Reading an antibody interface on a prolyl isomerase amino-terminal domain

The surface covered by this antibody Fv was mostly helical, with flanking loops, and mixed charged side chains with hydrophobic ones. It belonged to the domain amino terminal to an FKBP-type peptidyl-prolyl isomerase from Candidatus Pelagibacterales. Every structure and binding outcome here was computed, and none was measured.

Target sequence: MKKYILIILSFLIYPFCSVAETKEQKQLVNCTGIYYAYSMIPQGQLELDKIVHSIAAKKFLNSHLLKTGLNEDKLNKDLLAIVDELYGQPYDGDKVKKCDDFIYKTISNSKEEILKIVNSGVY

Starting antibody: VH: EVQLVQSGAEVKKPGSSVKVSCKASGGTSINLGYSWVRQAPGQGLEWMGGIDRIFRSINYAQKFQGRVTITADESTSTAYMELSSLRSEDTAVYYCARDYKFGGKISHSWGQGTLVTVSS VL: NFMLTQPHSVSESPGKTVTISCTRSSGNIGDVFVYWYQQRPGSAPTTVIYRDDKRPSGVPDRFSGSIDSSSNSASLTISGLKTEDEADYYCQSSDSSFKIKVFGGGTKLTVL

Predicted starting complex, target first:
């Protein structure tokens, strides 16, 4: 009896999780686009540690968003729009800090996982 | 605004090549890329290929792969399109188009077109 | 590989509204960007809509773009038609990689 109720609630929660993810998902996508744009800044125009952090955070977030069932083509469209808007603008450390704070709060162990990517030396 | 000026009309024989230039002029802008588009007499627009400056890629429509070469010289703000092994069906007006940022806003410019006539 | 299909021609009276469709043969049109171009006879094209629904500077707000994922189509809507709107209109989109572009066949708009 109680186990069947939990299973039924689990199925009902999936649709509501999809709706709730729309707002949080939009912010995560926006941050992914910011990291994407900054990961493409040539070394010598931005400190290497900032470029590497942007690469690592972008890699982590892209993998996370796809695992949540987000459509890959729609994600790429949204990321391209953000990258296009930021292209040619200087690095904005305040945008990056706000995104870092948001993803560390929103995604458990995200700070540790991003640091693992940074320390892996795979760029 | 940015203006695009293309090279003059050309008459070519079948089997030869043509190289069309497209020079950007005007105020300071950030180049986002170039496209080359052709239009045969009485026909629609056909995308040939282009340069994406954000992702540093050059892409060609499958129909033109192997016959078209698109290049750019950033020092002169000039893009080029070369089409080889010309045929009569390559008779068309060839347009360049440029996406760019000016004052933080995305803008679009088209060149005046270059007529290429391929005749025996 | 995909195609963009437009009506060959449309006509409408001055002051009225016309909608020009652009239907994608495969892949979801909502997952790529759509552009619209106006070409008056003997002239180079000009961009009237970019990235689905955005107007370049200088394009009147009576031009609008929209996407309908259920019909897999984009639309250019021109309200308050003027005789100067008489032109050919082309849609353009890309493959899923955003690298390869394709034009629609074009639509001749007649303003009677």
């Amino acid at each position: 009896m109680k186990k069947y109720i939990l299973i039924i609630l689990s199925f009902l929660i999936y649709p509501f999780c999809s709706v709730a993810e729309t707002k949080e998902q939009k912010q995560l996508v926006n941050c992914t686009g910011i990291y994407y744009a900054y990961s493409m800044i040539p070394q010598g125009q931005l400190e290497l540690d900032k470029i590497v952090h942007s690469i690592a955070a972008k890699k982590f977030l892209n993998s996370h968003l796809l695992k949540t069932g987000l459509n890959e083509d729609k994600l790429n469209k949204d990321l391209l729009a953000i990258v296009d808007e930021l292209y040619g603008q200087p690095y904005d450390g305040d945008k990056v800090k706000k995104c870092d704070d948001f993803i560390y709060k929103t995604i458990s162990n995200s700070k540790e996982e991003i640091l693992k990517i940074v320390n892996s030396g795979v760029y | 605004e940015v203006q695009l000026v293309q090279s003059g009309a050309e008459v070519k024989k079948p089997g030869s090549s043509v190289k069309v230039s497209c020079k950007a002029s005007g105020g300071t802008s950030i180049n986002l890329g170039y496209s080359w588009v052709r239009q045969a007499p009485g026909q629609g627009l056909e995308w040939m290929g282009g340069i994406d400056r954000i992702f540093r890629s050059i892409n060609y429509a499958q129909k033109f792969q192997g016959r078209v070469t698109i290049t750019a010289d950033e020092s002169t703000s000039t893009a080029y399109m070369e089409l080889s092994s010309l045929r009569s069906e390559d008779t068309a007006v060839y347009y360049c188009a440029r996406d760019y940022k000016f004052g933080g806003k995305i803008s679009h410019s088209w060149g005046q077109g270059t007529l290429v006539t391929v005749s025996s | 590989n995909f195609m963009l299909t437009q009506p060959h021609s449309v006509s409408e009276s001055p002051g009225k509204t016309v909608t020009i469709s652009c239907t994608r043969s495969s892949g979801n049109i909502g997952d790529v960007f759509v552009y619209w171009y106006q070409q008056r006879p003997g002239s180079a094209p000009t961009t009237v809509i970019y990235r689905d629904d955005k107007r370049p500077s200088g394009v009147p707000d009576r031009f609008s773009g929209s996407i309908d994922s259920s019909s897999n189509s984009a639309s250019l809507t021109i309200s308050g038609l003027k005789t100067e709107d008489e032109a050919d209109y082309y849609c353009q989109s890309s493959d899923s990689s955003f690298k390869i572009k394709v034009f629609g066949g074009g639509t001749k708009l007649t303003v009677l």

Numbering ran sequentially along each chain, following no antibody scheme. Each mutant was built on, and compared with, the best design so far, called the template.

Taken on its own, light-chain Arg51 to Phe was predicted to disfavor binding strongly. The arginine had hydrogen-bonded to the backbone of target Ala81, which a phenyl ring cannot do. The mutant could not be placed reliably on the target, so the lost bond was only a likely cause.

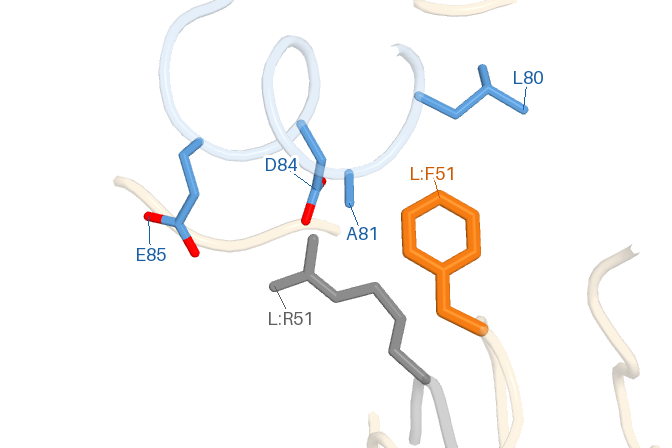
Light-chain Arg51 to Phe near target Ala81, Asp84 and Glu85, with the old side chain gray, the new one orange and the target's residues blue. The close-ups each come from a single predicted structure, whose polar contacts are dashed; the discussion ignores those that don't recur across predictions.

With heavy-chain Lys101 to Trp and light-chain Asp31 to Glu, Val32 to Asp and Phe33 to Asp in place, predicted binding was far weaker, and no dependable pose emerged. Lys101 had hydrogen-bonded to the backbone of target Asp84, Glu85 and Tyr87, an arrangement tryptophan could hardly reproduce. The added acids might have been equally damaging.

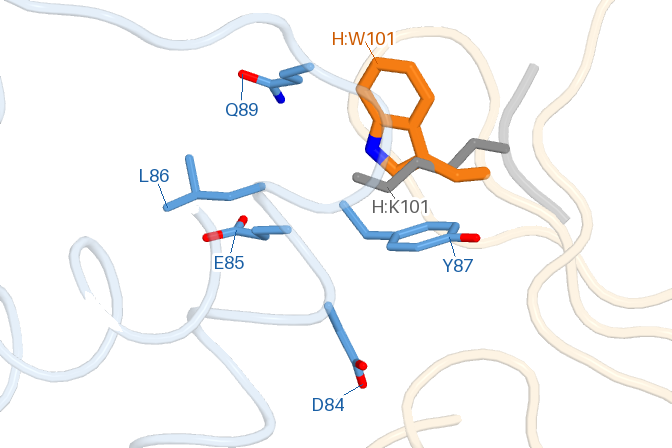
Heavy-chain Lys101 to Trp beside target Asp84, Glu85 and Tyr87.

For light-chain Phe33 to Glu, the computed verdict was a large loss, with the complex left uncertain. The ring had rested against target Lys77 and Ala81. Although glutamate might pair with lysine, this position apparently needed nonpolar contact with the lysine's hydrocarbon stem and the alanine's methyl group.

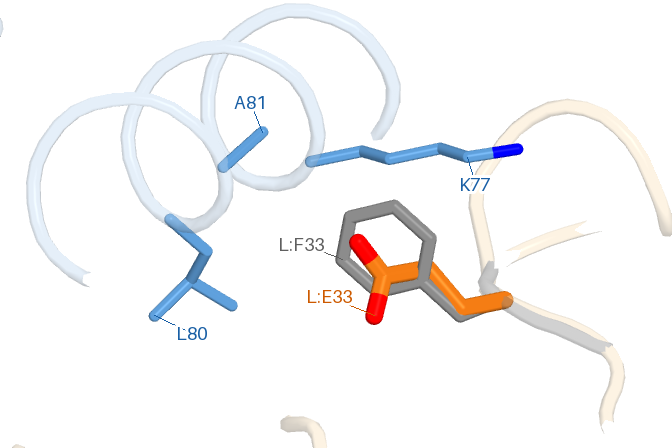
Light-chain Phe33 to Glu beside target Lys77, Leu80 and Ala81.

Taken together, heavy-chain Arg53 to Tyr, Ile54 to Thr and Phe55 to Tyr, with light-chain Phe33 to Trp, were predicted to disfavor binding strongly. Ile54 had lain against target Asp84 and Tyr87, and Phe55 against Met40 and Leu80. New hydroxyls may have suited that largely nonpolar patch poorly, or tryptophan may have been too bulky, but there was no trustworthy pose to consult.

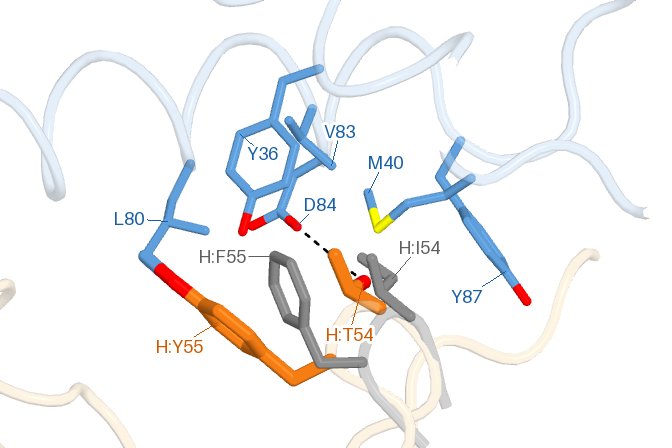
Heavy-chain Ile54 to Thr and Phe55 to Tyr near target Met40, Leu80, Asp84 and Tyr87.

With light-chain Asp31 to Asn in place, predicted binding was stronger, and this mutant became the template. The aspartate had held a negative charge close to target Asp73. Asparagine kept the packing against target Asp73 and Lys74 and added a hydrogen bond to Asn71, while light-chain Arg51 gained a salt bridge to target Glu85. A neutral amide of the same size probably relieved repulsion without spoiling the fit.

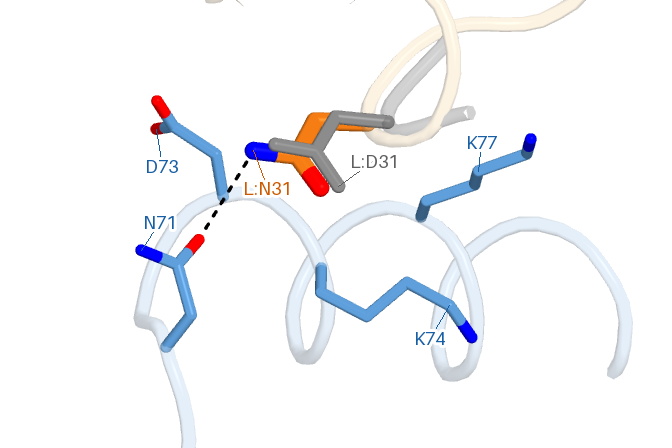
Light-chain Asp31 to Asn among target Asn71, Asp73 and Lys74.

For heavy-chain Asn31 to Phe and Phe55 to Ile, the computed verdict was neutral, and the template stayed. Either residue at position 31 only grazed target Tyr87. Ile55 gave up the ring's contacts with target Tyr36 and Met40 but kept Leu80, suggesting that an aromatic ring was dispensable there.

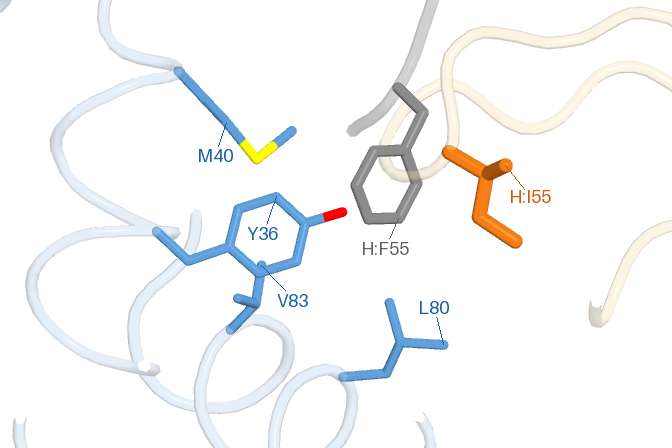
Heavy-chain Phe55 to Ile near target Tyr36, Met40 and Leu80.

Taken as a pair, heavy-chain Asn31 to Asp and Ile54 to Tyr were predicted to favor binding, and both entered the template. Asp31 made no lasting contact. Tyr54 lay against target Leu80, Val83 and Asp84, hydrogen-bonding to Asp84 and, through backbone, to Tyr36. It seemed the likelier contributor, although it was not tested alone and neighboring contacts also shifted.

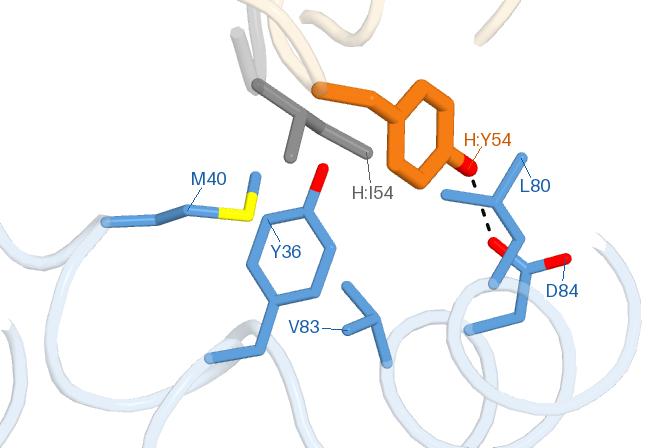
Heavy-chain Ile54 to Tyr among target Tyr36, Leu80, Val83 and Asp84.

With heavy-chain Tyr54 to Ile, Phe55 to Leu and His108 to Ser and light-chain Lys54 to Ile in place, predicted binding was stronger, and all four were carried forward. Heavy-chain Ile54 returned to target Asp84 and Tyr87, Leu55 held Leu80, and the unchanged heavy-chain Arg56 settled against target Met40, bonding to its backbone. The other two sites made no persistent contact. These contacts did not readily explain a gain despite the loss of the tyrosine's hydrogen bonds.

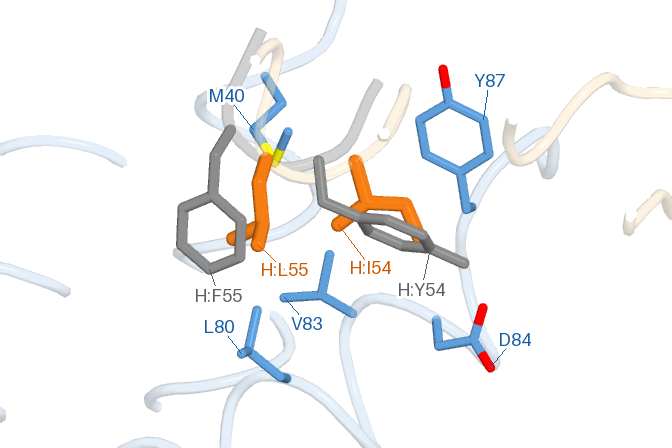
Heavy-chain Tyr54 to Ile and Phe55 to Leu near target Met40, Leu80, Asp84 and Tyr87.

For light-chain Asn31 to Phe, the computed verdict was neutral, so asparagine remained. The ring lost the hydrogen bond to target Asn71 but packed against Asn71, Asp73 and Lys74. Extra packing may have compensated, or avoiding negative charge may have mattered more than the bond.

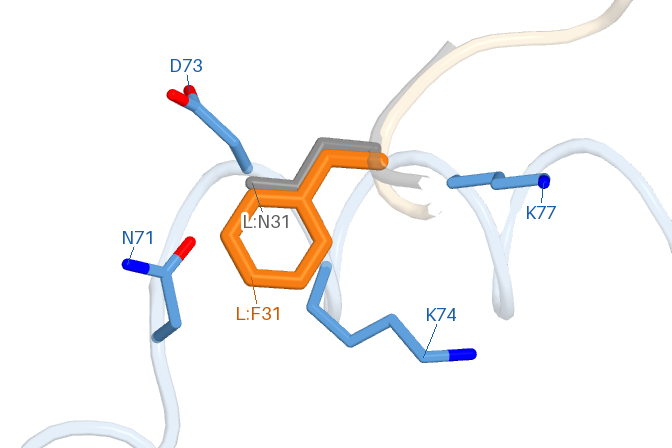
Light-chain Asn31 to Phe among target Asn71, Asp73 and Lys74.

Taken together, heavy-chain Ile54 to Val and light-chain Val32 to Thr were predicted to disfavor binding. The shorter Val54 still reached target Tyr87 but no longer Asp84, whereas Thr32 preserved the backbone hydrogen bond to target Lys77. Lost packing was the visible suspect, though a cost from threonine could not be excluded.

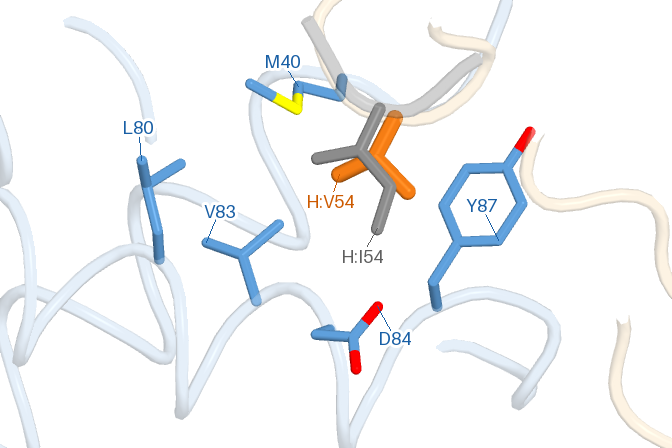
Heavy-chain Ile54 to Val beside target Asp84 and Tyr87.

With heavy-chain Arg53 to Asp and Leu55 to Phe and light-chain Gly30 to Ser and Tyr50 to Arg in place, predicted binding was far weaker, and the pose was unresolved. Tyr50, a framework residue, had packed against and hydrogen-bonded to target Asp84, and the Gly30 backbone had bonded to target Lys77. Earlier templates had accommodated Phe55, so suspicion fell on the other three mutations.

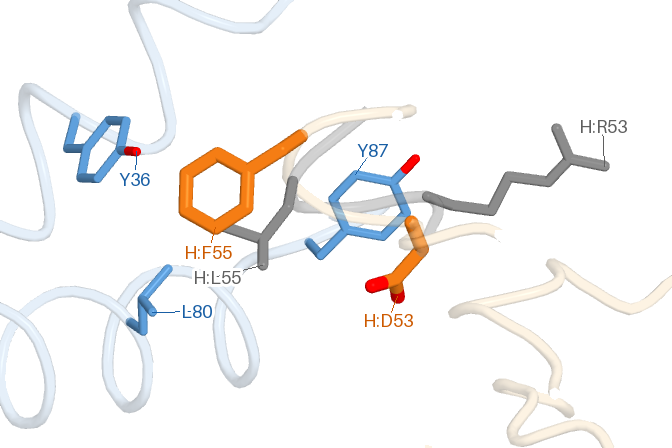
Heavy-chain Leu55 to Phe and Arg53 to Asp near target Tyr36, Leu80 and Tyr87.

For heavy-chain Arg53 to Asn and light-chain Phe33 to Leu, the computed verdict was a large loss. Position 53 only brushed the target before and after. Leu33 kept target Lys77 and Leu80 but lost Ala81, while light-chain Tyr50 and Arg51 lost hydrogen bonds and heavy-chain Leu55 left target Leu80. The ring may have helped seat the wider interface, although Arg53 was never changed alone.

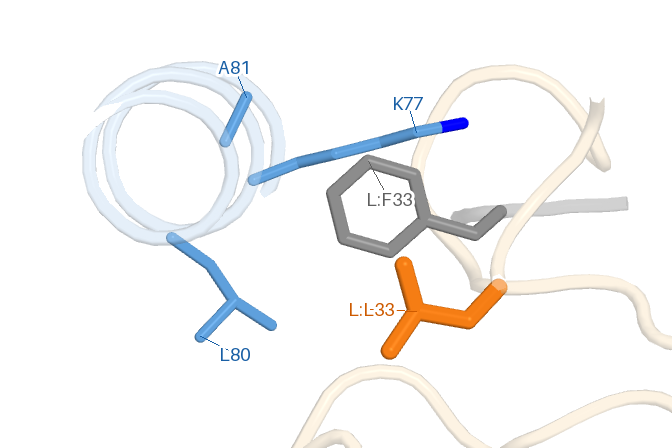
Light-chain Phe33 to Leu beside target Lys77, Leu80 and Ala81.

Taken as a set, heavy-chain Asp31 to Val and Arg56 to Met and light-chain Tyr50 to His and Ser96 to Ala were predicted to disfavor binding. Met56 lost the arginine's hold on target Met40, and the shorter His50 scarcely reached target Asp84. Each removed both packing and a hydrogen bond, plausibly explaining the loss, while the other two sites stayed peripheral.

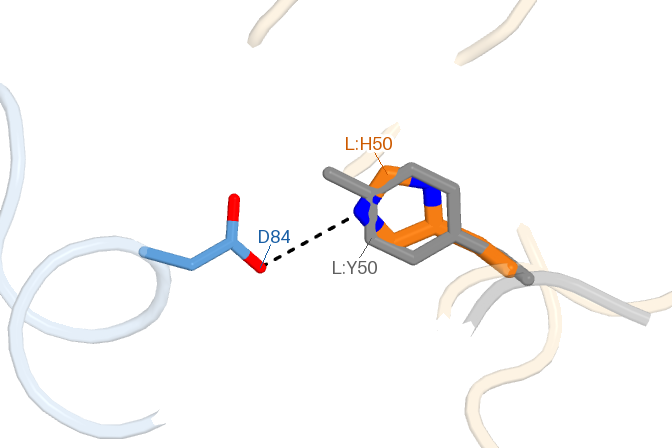
Light-chain Tyr50 to His beside target Asp84.

With heavy-chain Phe102 to Leu and Ser107 to Lys and light-chain Pro56 to Leu and Phe98 to Gly in place, predicted binding was weaker. Of these, only Phe98 had made steady contact, covering target Asn76, Lys77 and Leu80. Glycine offered nothing in its place, the simplest explanation, though the other mutations could have altered loop shape.

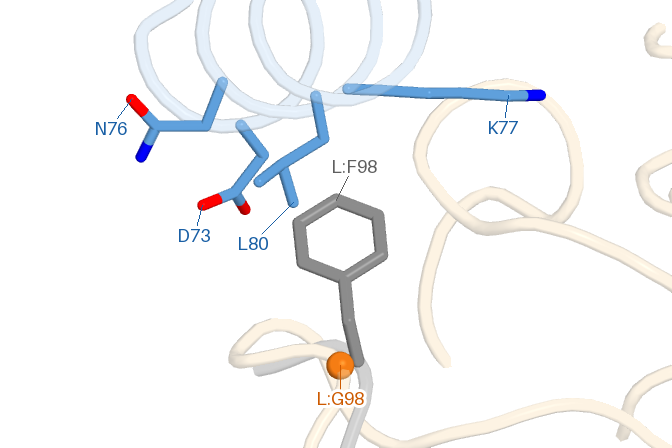
Light-chain Phe98 to Gly near target Asn76, Lys77 and Leu80.

For heavy-chain Arg56 to Gln and light-chain Asn31 to Glu, Val32 to Leu and Asp52 to Gly, the computed verdict was a large loss. Glu31 put negative charge back beside target Asp73, Gly52 removed a salt bridge to target Lys77, and Gln56 let go of target Met40. Leu32 kept its backbone bond to Lys77. Several penalties probably added up.

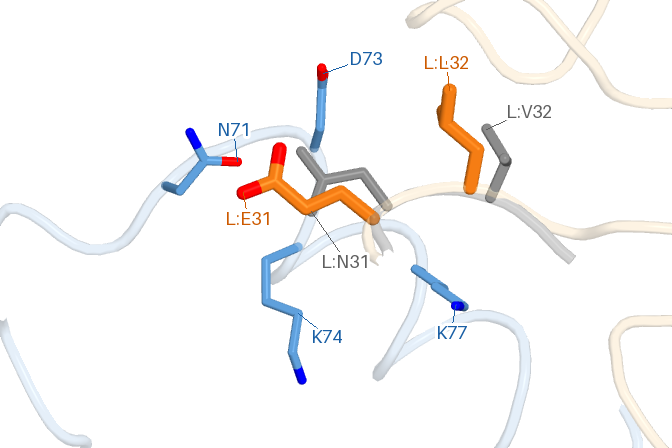
Light-chain Asn31 to Glu and Val32 to Leu near target Asn71, Asp73 and Lys77.

The best design was therefore the last template, which differed from the start by heavy-chain Asp31, Leu55 and Ser108 and light-chain Asn31 and Ile54. Its interface was confidently modelled, and its predicted binding was far better than the starting antibody's.

Final antibody: VH: EVQLVQSGAEVKKPGSSVKVSCKASGGTSIDLGYSWVRQAPGQGLEWMGGIDRILRSINYAQKFQGRVTITADESTSTAYMELSSLRSEDTAVYYCARDYKFGGKISSSWGQGTLVTVSS VL: NFMLTQPHSVSESPGKTVTISCTRSSGNIGNVFVYWYQQRPGSAPTTVIYRDDIRPSGVPDRFSGSIDSSSNSASLTISGLKTEDEADYYCQSSDSSFKIKVFGGGTKLTVL

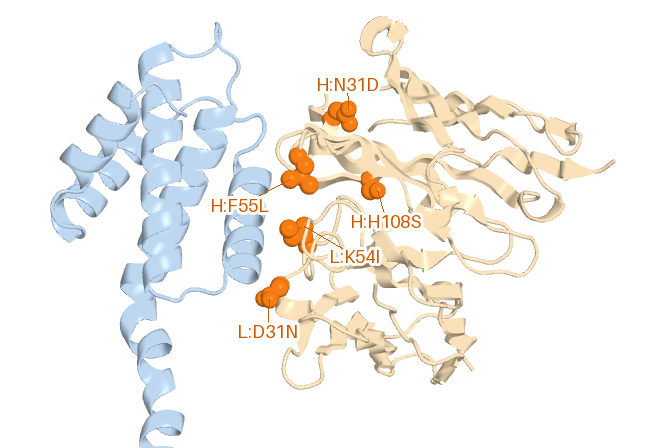
The whole final complex, with the target pale blue, the antibody pale orange and side chains that differ from the start as orange spheres.

Overall, the predictions favored hydrophobic cover over target Lys77, Leu80 and Ala81, from light-chain Phe33 and Phe98 and a nonpolar heavy-chain residue 55. Heavy-chain Ile30, Leu32 and Ile54 covered target Tyr87, and isoleucine or tyrosine at position 54 appeared in improved mutants. Around this core, the favored design paired light-chain Asp52 with target Lys77 and light-chain Tyr50 and Arg51 with target Asp84, while heavy-chain Arg56 and Lys101 bonded to target backbone. Several of these preferences rested on combined mutations. The clearest things to avoid, each shown by a single mutation, were an acid at light-chain position 31 facing target Asp73, glutamate in place of light-chain Phe33, and phenylalanine in place of light-chain Arg51.